A nanobody against a DUF1699 family protein

A proline in a loop just beyond the end of a helix is the landmark of this site on a DUF1699 family protein from Methanosarcinaceae. The binder was a nanobody, numbered here sequentially along its chain. All structures and binding effects described below were computed, and none was measured.

Target sequence (possibly a single domain of the protein): MKIRVVSSRDEIPKIDPNENVIHFAFRPSNKDIFSLVKRCPNVEVIQIPSSYRSTLSKSIEMFLDMQNIKLIEGDVWGHR

Starting nanobody: EVQLVESGGGLVQAGGSLRLSCVASGITLSINILAWYRQPPGNERDWVATILILGTGYADSVKGRFTVSRDNAKNTLYLQMNSLEPEDTATYYCWDNRYKIWGQGTLVTVSS

This is the structural model for those sequences.
């Protein structure tokens, strides 16, 4: 499984739209999540560092769940 | 049985227009992330457009010429393609991200 690491909001318009697994290496806003999903409409998994998990809104969590997009916590790829 | 079926492809002259349809059966499209992709002959599948409840997105190459829309009452996704160019020649596929399914595709050929 290949993970695309996104290090800034400015990368989102440049991501290969065929990416299935995305790791945010910055703290994403709700707008950043929607922009990512519009850019990569076949995304299956979004991973964020555990320290960012509590800052996501409940509405984003519900949106991703309704779309069967897995939201997971992962520290190995973008954290120290 | 869950299916997405594209239609509306065909032969068209450069500068012309086509409207593609993607009809779903066995599922409801209404709130899903939906997209159009295309596969030009001998090439990879390229993203064309996305529609979700909060907006739409387009590849730079089609922006201003193509419009994605959805009719929830007909359970149908549309792609309006205007000002067609020979480089738009491809098999067009619809995609539903919630159910992880592709349609079978509809061929669009744009002659010069």
């Amino acid at each position: 499984m290949k993970i695309r690491v996104v290090s800034s909001r400015d990368e989102i318009p440049k991501i290969d739209p065929n990416e299935n697994v995305i790791h945010f290496a910055f703290r994403p806003s709700n707008k950043d999540i929607f922009s990512l999903v519009k850019r990569c409409p076949n995304v299956e998994v979004i991973q964020i560092p555990s320290s960012y998990r509590s800052t996501l809104s409940k509405s984003i969590e519900m949106f991703l769940d309704m779309q069967n997009i897995k939201l997971i916590e992962g520290d190995v790829w973008g954290h120290r | 049985e869950v299916q997405l079926v594209e239609s509306g492809g065909g032969l068209v002259q450069a500068g012309g227009s086509l409207r593609l349809s993607c009809v779903a059966s066995g599922i409801t499209l209404s709130i899903n992330i939906l997209a159009w992709y295309r596969q030009p002959p001998g090439n990879e599948r390229d993203w064309v457009a996305t529609i979700l409840i909060l907006g739409t997105g387009y590849a730079d190459s089609v922006k201003g010429r193509f419009t994605v829309s959805r009719d929830n009452a007909k359970n149908t996704l549309y792609l309006q393609m205007n000002s067609l160019e020979p480089e738009d020649t491809a098999t067009y596929y619809c995609w539903d991200n919630r159910y992880k399914i592709w349609g079978q595709g509809t061929l669009v050929t744009v002659s010069s």

In the starting model, the target's proline, P41, was surrounded by nanobody residues I33, A35, Y37, W47, T50, W95 and N97. The nanobody's CDR2 lay against the target helix bearing F34 and K38, while CDR1 and CDR3 reached a second helix bearing F63, M66 and Q67. Each mutant was made from the incumbent, the best design up to that point, and compared with it. All mutations were in the nanobody.

Mutant 1. I33→M + L54→W. In CDR1, I33 packed against the target's V37, P41, F63 and Q67, with a backbone hydrogen bond to Q67; in CDR2, L54 rested on the target's F34. The pair was predicted to disfavor binding strongly, and no reliable pose emerged. A longer chain at 33 or a bulky indole at 54 may have fitted poorly, but the two effects could not be separated.

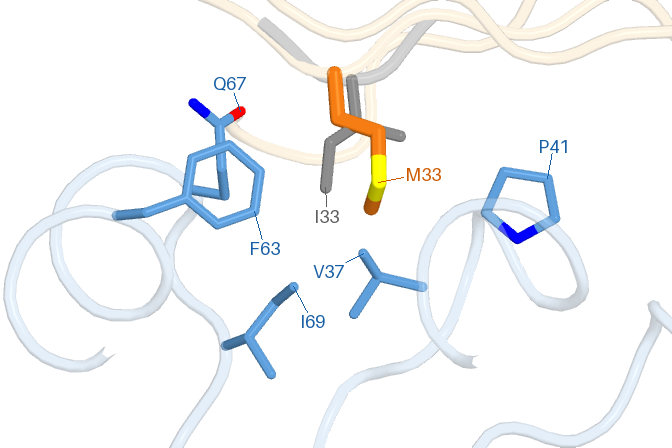
I33→M beside V37, P41, F63 and Q67, with the old side chain gray, the new one orange and target residues blue. These views use one predicted model apiece and draw its polar contacts as dashes; the text follows the consensus of the predictions, so the two can differ.

Mutant 2. N32→H + I33→Y. In CDR1, N32 only grazed the target's Q67, while I33 lay between the two target helices. The computed verdict was a large loss. The complex could not be modelled with confidence, perhaps because a phenol ring was too large for the space that isoleucine had occupied.

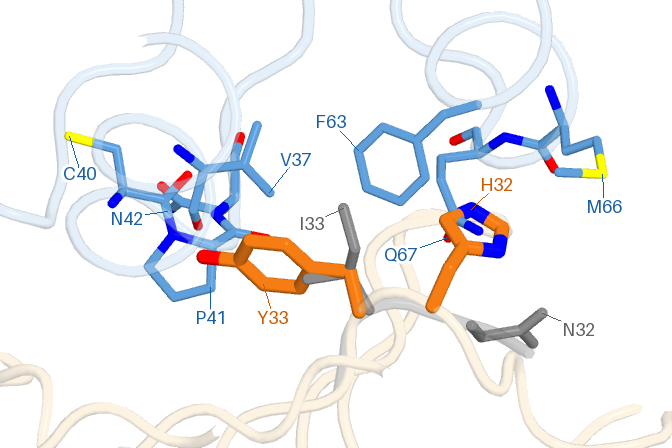
N32→H + I33→Y laid onto the incumbent's pose, near target V37, P41, F63 and Q67.

Mutant 3. L52→N + L54→M. These CDR2 leucines both touched the target's F34, and L52 also met K38 and F63. The mutations were predicted to leave the nanobody a much poorer binder. N52 merely skimmed the target, M54 stayed on F34, and the nanobody's I53 and W95 gained packing on F63 and P41, respectively. An amide may have suited this largely nonpolar patch badly, although the contacts alone did not explain so large a drop.

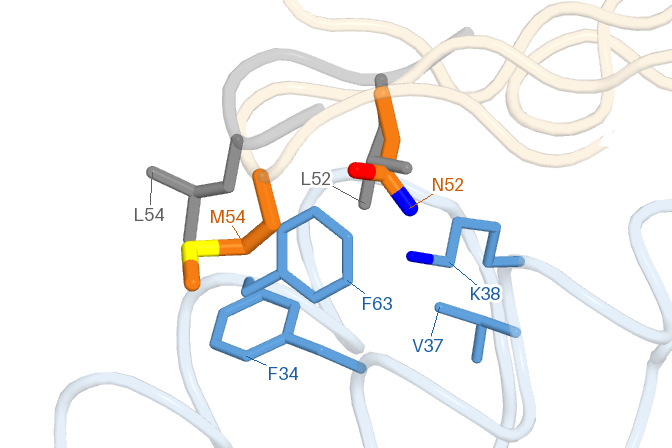
L52→N + L54→M beside target F34, V37, K38 and F63.

Mutant 4. T56→H + R98→F. T56 in CDR2 brushed the target's K38; R98 in CDR3 packed on M66 and Q67 and hydrogen-bonded to the M66 backbone and, through its own backbone, to N68. Predicted affinity was lower than the incumbent's. H56 remained peripheral. F98 packed on M66, Q67 and N68 and kept the backbone bond, but the bond to M66 vanished, as did the contact of I33 with F63. A phenyl ring cannot donate a hydrogen bond, which may account for part of the loss.

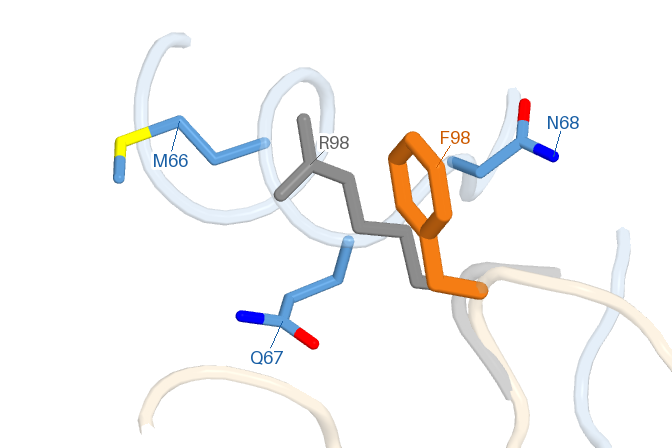
R98→F beside target M66, Q67 and N68.

Mutant 5. I33→D + G57→L. I33 sat among the target's V37, P41 and F63, and G57 in CDR2 lay at the fringe of K38. The modelled interface was plausibly far less stable, with no dependable pose. Burying a carboxylate among nonpolar groups is costly and was a likely cause, though the added bulk at 57 may have contributed.

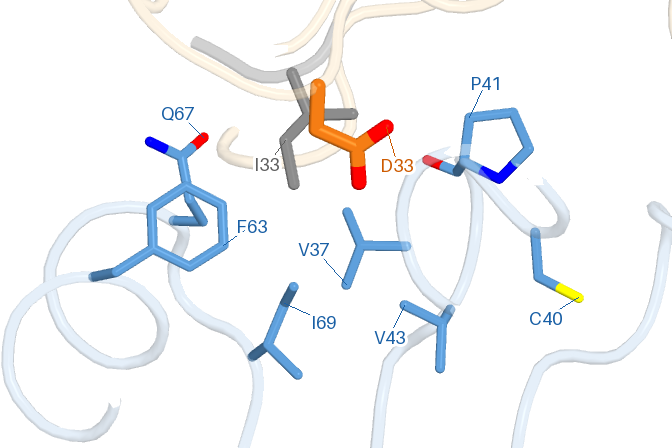
I33→D laid onto the incumbent's pose, among target V37, P41, F63 and Q67.

Mutant 6. I31→F + T50→S. I31 in CDR1 bonded to the target's Q67 through its backbone; T50 in CDR2 hydrogen-bonded to the K38 backbone and packed on K38 and P41. In predicted binding, the mutant underperformed the incumbent. Both hydrogen bonds survived, but S50 no longer reached P41. This suggested a role for threonine's methyl group, although F31 could not be excluded as a cause.

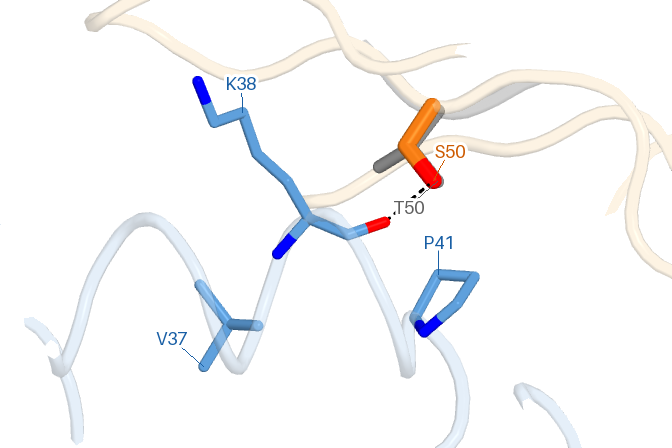
T50→S beside target V37, K38 and P41.

Mutant 7. I33→Q + N97→M. Both original residues packed on the target's P41, and N97 in CDR3 also touched N42 and hydrogen-bonded to the V43 backbone. The calculations had this pair heavily disfavoring binding, and gave no trustworthy pose. It put an amide in nonpolar surroundings and removed one that had a backbone partner; either change could have been damaging.

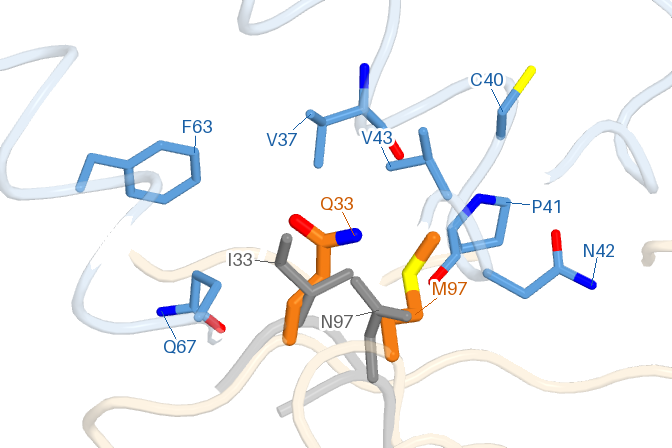
I33→Q + N97→M laid onto the incumbent's pose, around target P41, N42, V43 and F63.

Mutant 8. N32→F + L54→N. N32 had scarcely reached the target's Q67, whereas L54 packed on F34. The predicted verdict was a loss. F32 gained packing on F63, M66 and Q67, but N54 held no lasting contact, and the nanobody's L52 slipped off F63. The new aromatic contacts apparently did not repay the loosening of CDR2.

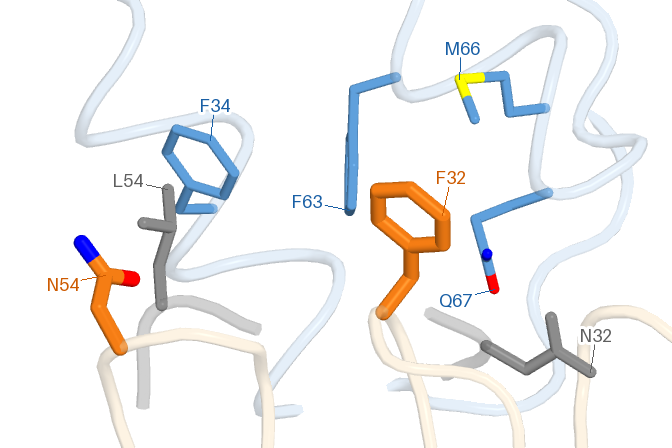
N32→F + L54→N near target F34, F63, M66 and Q67.

Mutant 9. T50→N + G57→S. T50 engaged the target's K38 backbone and P41, while G57 made only glancing contact with K38. The mutations were expected to make a far poorer binder, and its placement was uncertain. Asparagine can donate a hydrogen bond, but its longer, flat side chain may not have matched threonine's fit.

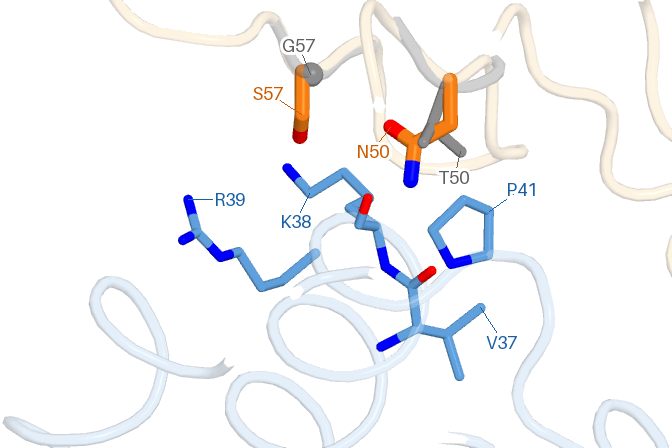
T50→N + G57→S laid onto the incumbent's pose, beside target K38, R39 and P41.

Mutant 10. I33→Y + L52→P. I33 and L52 shared the target's F63, the former also touching V37, P41 and Q67, the latter F34 and K38. Computed affinity was much lower, and no convincing complex formed in the model. Tyrosine may again have crowded position 33, while proline could have distorted the CDR2 backbone.

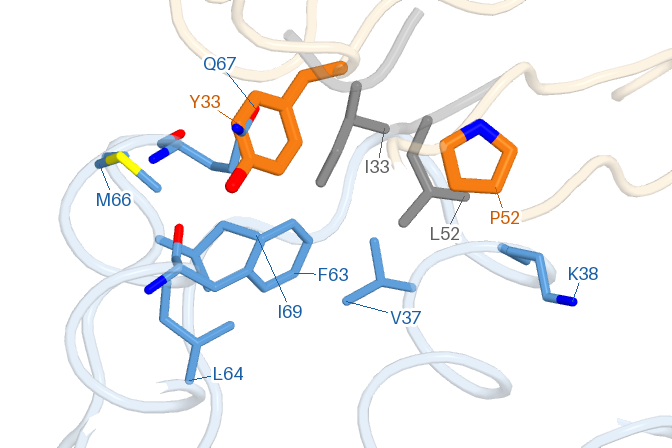
I33→Y + L52→P laid onto the incumbent's pose, near target V37, K38, F63 and Q67.

Mutant 11. L54→F + K100→R. L54 rested on the target's F34, and K100 in CDR3 hovered near V43, E44, Q67 and N68. The modelled interface was plausibly more stable, and this mutant became the incumbent. F54 spanned F34 and F63, while R100 packed on E44 and hydrogen-bonded to the V43 backbone. A phenyl ring suits a pair of aromatic neighbors, and a guanidinium offers more donors than lysine's amine, so either mutation or both may have helped.

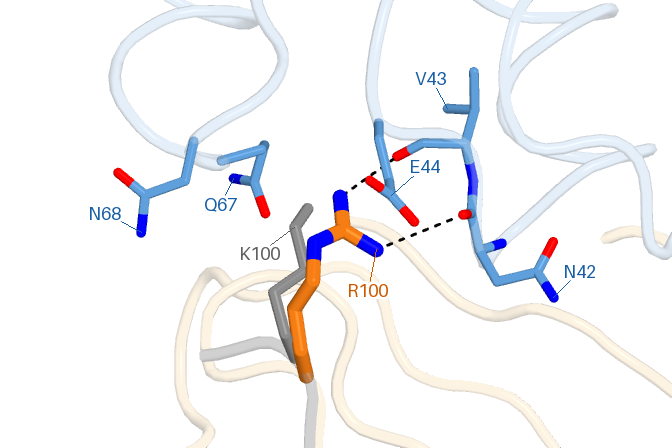
K100→R beside target V43, E44, Q67 and N68.

Mutant 12. I33→F + T56→Y. I33 still packed on the target's V37, P41, F63 and Q67, and T56 lightly touched K38. Predicted binding fell far short of the new incumbent's, with no secure pose. Phenylalanine is nonpolar, so if position 33 was responsible, size or shape was the likely obstacle.

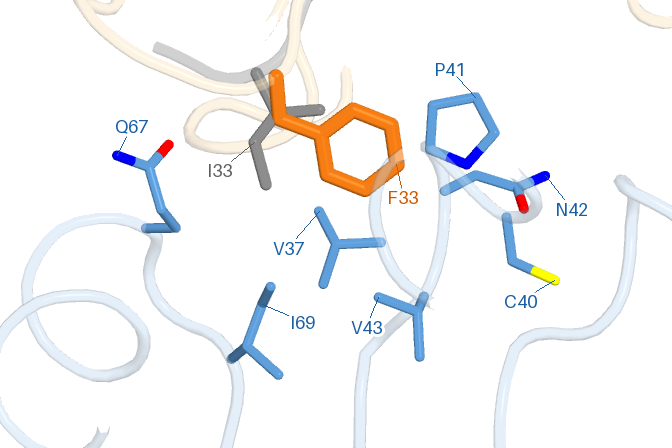
I33→F laid onto the incumbent's pose, among target V37, P41, V43 and Q67.

Mutant 13. T50→K + F54→Y. T50 lay against the target's K38 and P41, and F54 bridged F34 and F63. The pair was computed to disfavor binding sharply, and the pose was unresolved. A long cation probably fitted badly beside the target's K38 and R39; the effect of the hydroxyl at 54 could not be judged separately.

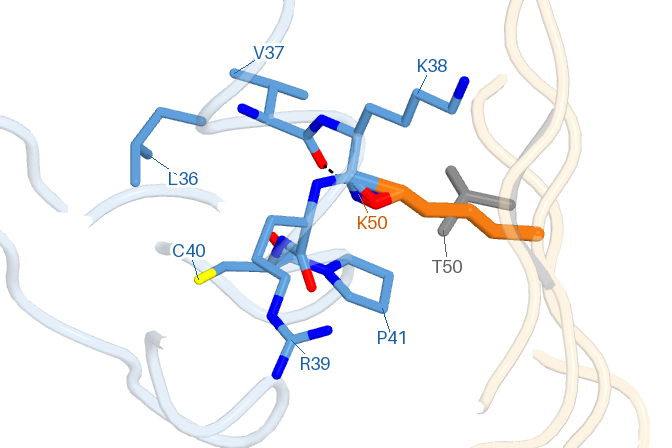
T50→K near target V37, K38, R39 and P41.

Mutant 14. I33→L + R100→K. I33 reached across the target from P41 to F63, and R100 held the V43 backbone and E44. The modelled verdict was a loss. L33 kept V37, P41 and Q67 but missed F63, and K100 made only faint contacts. Even an isomer of isoleucine thus seemed to fit less fully, though the return to lysine could equally have explained the result.

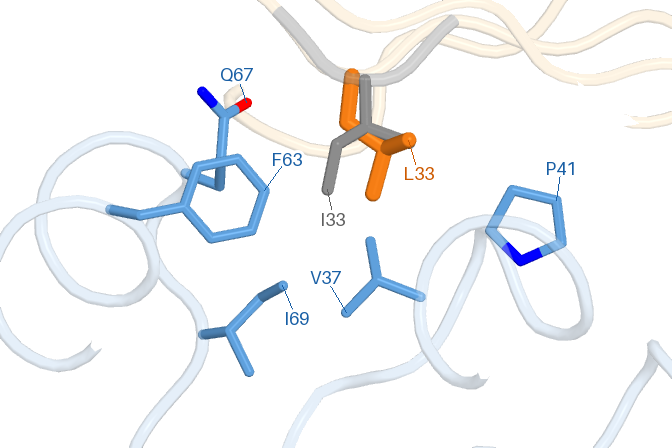
I33→L among target V37, P41, F63 and Q67.

Mutant 15. T50→N + G55→E. T50 bonded to the target's K38 backbone, and G55 in CDR2 barely reached the same lysine. The nanobody was predicted to become a much poorer binder and could not be placed reliably. Asparagine at 50 had now fared badly with two different partners, which cast suspicion on it, although both partners also replaced a flexible glycine.

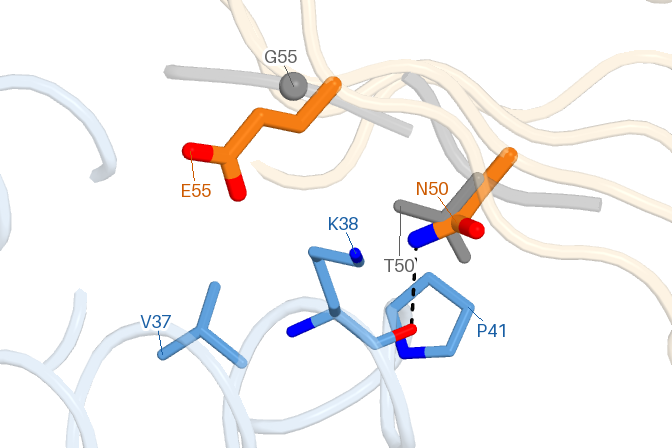
T50→N + G55→E near target V37, K38 and P41.

Mutant 16. L52→T + G57→D. In the incumbent, L52 packed on the target's K38 and F63, while G57 just brushed K38. Predicted affinity was higher, and both mutations were carried forward. D57 packed on K38, plausibly aided by their opposite charges. T52 hardly touched the target, the nanobody's I53 moved onto F63, and framework R45 lost its backbone bond to the target's N18. Extensive packing at 52 was apparently dispensable here, although mutant 3 had shown a similar shift with the opposite outcome.

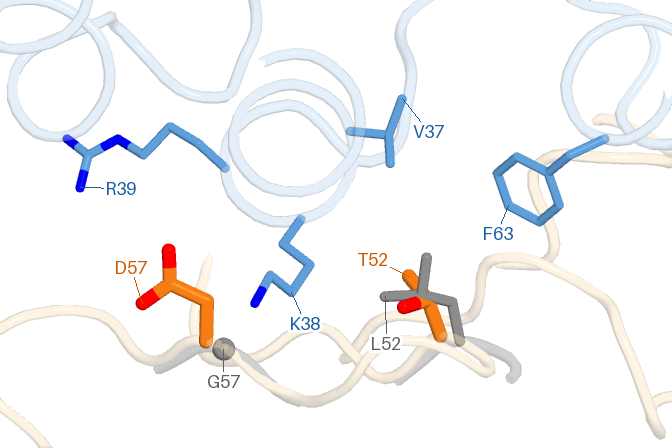
L52→T + G57→D beside target V37, K38, R39 and F63.

Mutant 17. D57→G + R100→M. D57 lay on the target's K38, and R100 packed on E44 while now bonding to the backbones of V43 and N68. The computed interface was plausibly far less stable. G57 was left with a glancing contact, and M100 kept E44 but made no hydrogen bonds. The result suggested that one or both charged side chains mattered, without showing which.

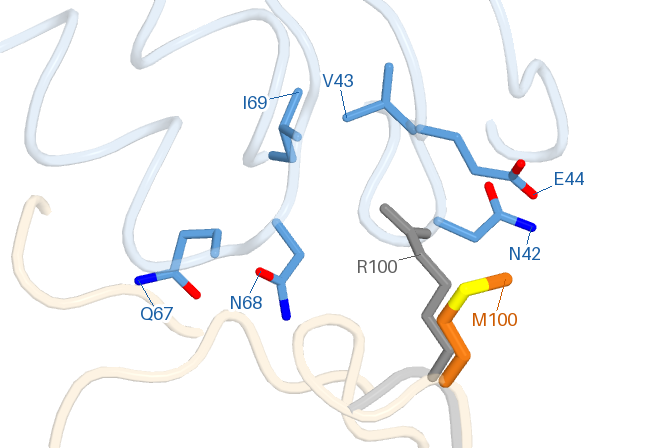
R100→M beside target V43, E44 and N68.

Mutant 18. I31→N + I33→W. In the incumbent, I31 packed on the target's M66, I33 packed on V37, P41, F63 and Q67, and both backbones bonded to Q67. Predicted binding trailed the incumbent's by a wide margin, and no credible pose was found. Tryptophan probably overfilled position 33, and asparagine may have forfeited the nonpolar contact at 31.

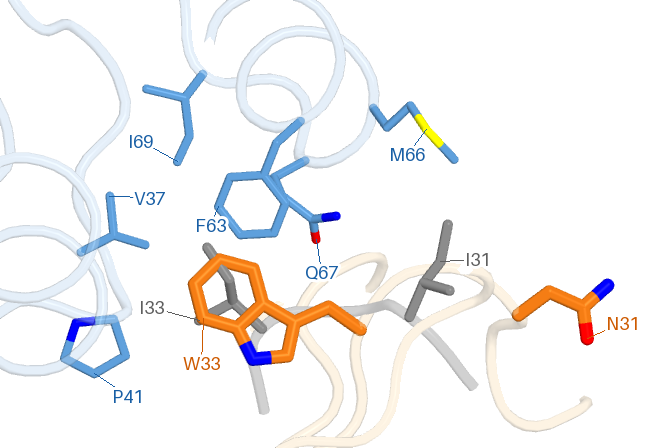
I31→N + I33→W near target V37, P41, F63, M66 and Q67.

The best design was therefore mutant 16, which carried L52→T + L54→F + G57→D + K100→R. It was predicted to bind far better than the starting nanobody, although its modelled interface was only moderately certain.

Final nanobody: EVQLVESGGGLVQAGGSLRLSCVASGITLSINILAWYRQPPGNERDWVATITIFGTDYADSVKGRFTVSRDNAKNTLYLQMNSLEPEDTATYYCWDNRYRIWGQGTLVTVSS

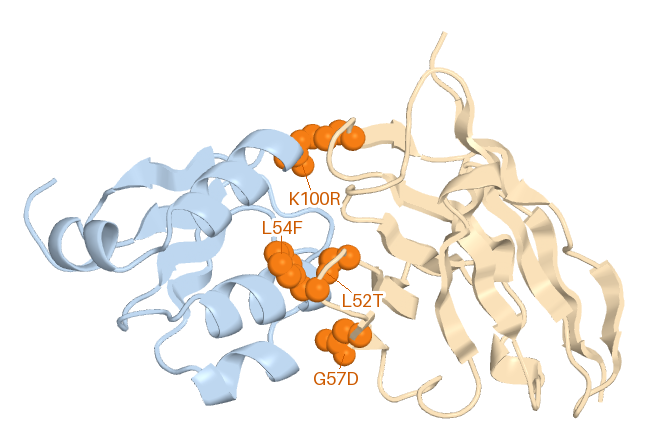
The whole final complex, with the target pale blue, the nanobody pale orange and the mutated side chains as orange spheres.

Because mutations always came in pairs, the preferences of single positions remained inferences. At the center, the predictions favored close packing around the target's P41, with isoleucine at nanobody position 33 reaching across to F63 and threonine at 50 supplying both packing and a bond to the K38 backbone. Every mutant that altered either position fared worse. Framework A35, Y37 and W47 completed this enclosure but were never varied, nor was W95, which bonded to the P41 backbone.

Around that center, the predictions favored nonpolar cover for the target's F34 and F63, supplied by the nanobody's F54 and I53, and an acidic residue at 57 beside the target's K38. In CDR3 they favored hydrogen-bond donors, N97, R98 and R100, facing the target backbone at V43, M66 and N68. They weighed against aromatic, polar or charged residues at 33, longer side chains at 50, an amide at 52 or 54, and nonpolar replacements for the CDR3 donors.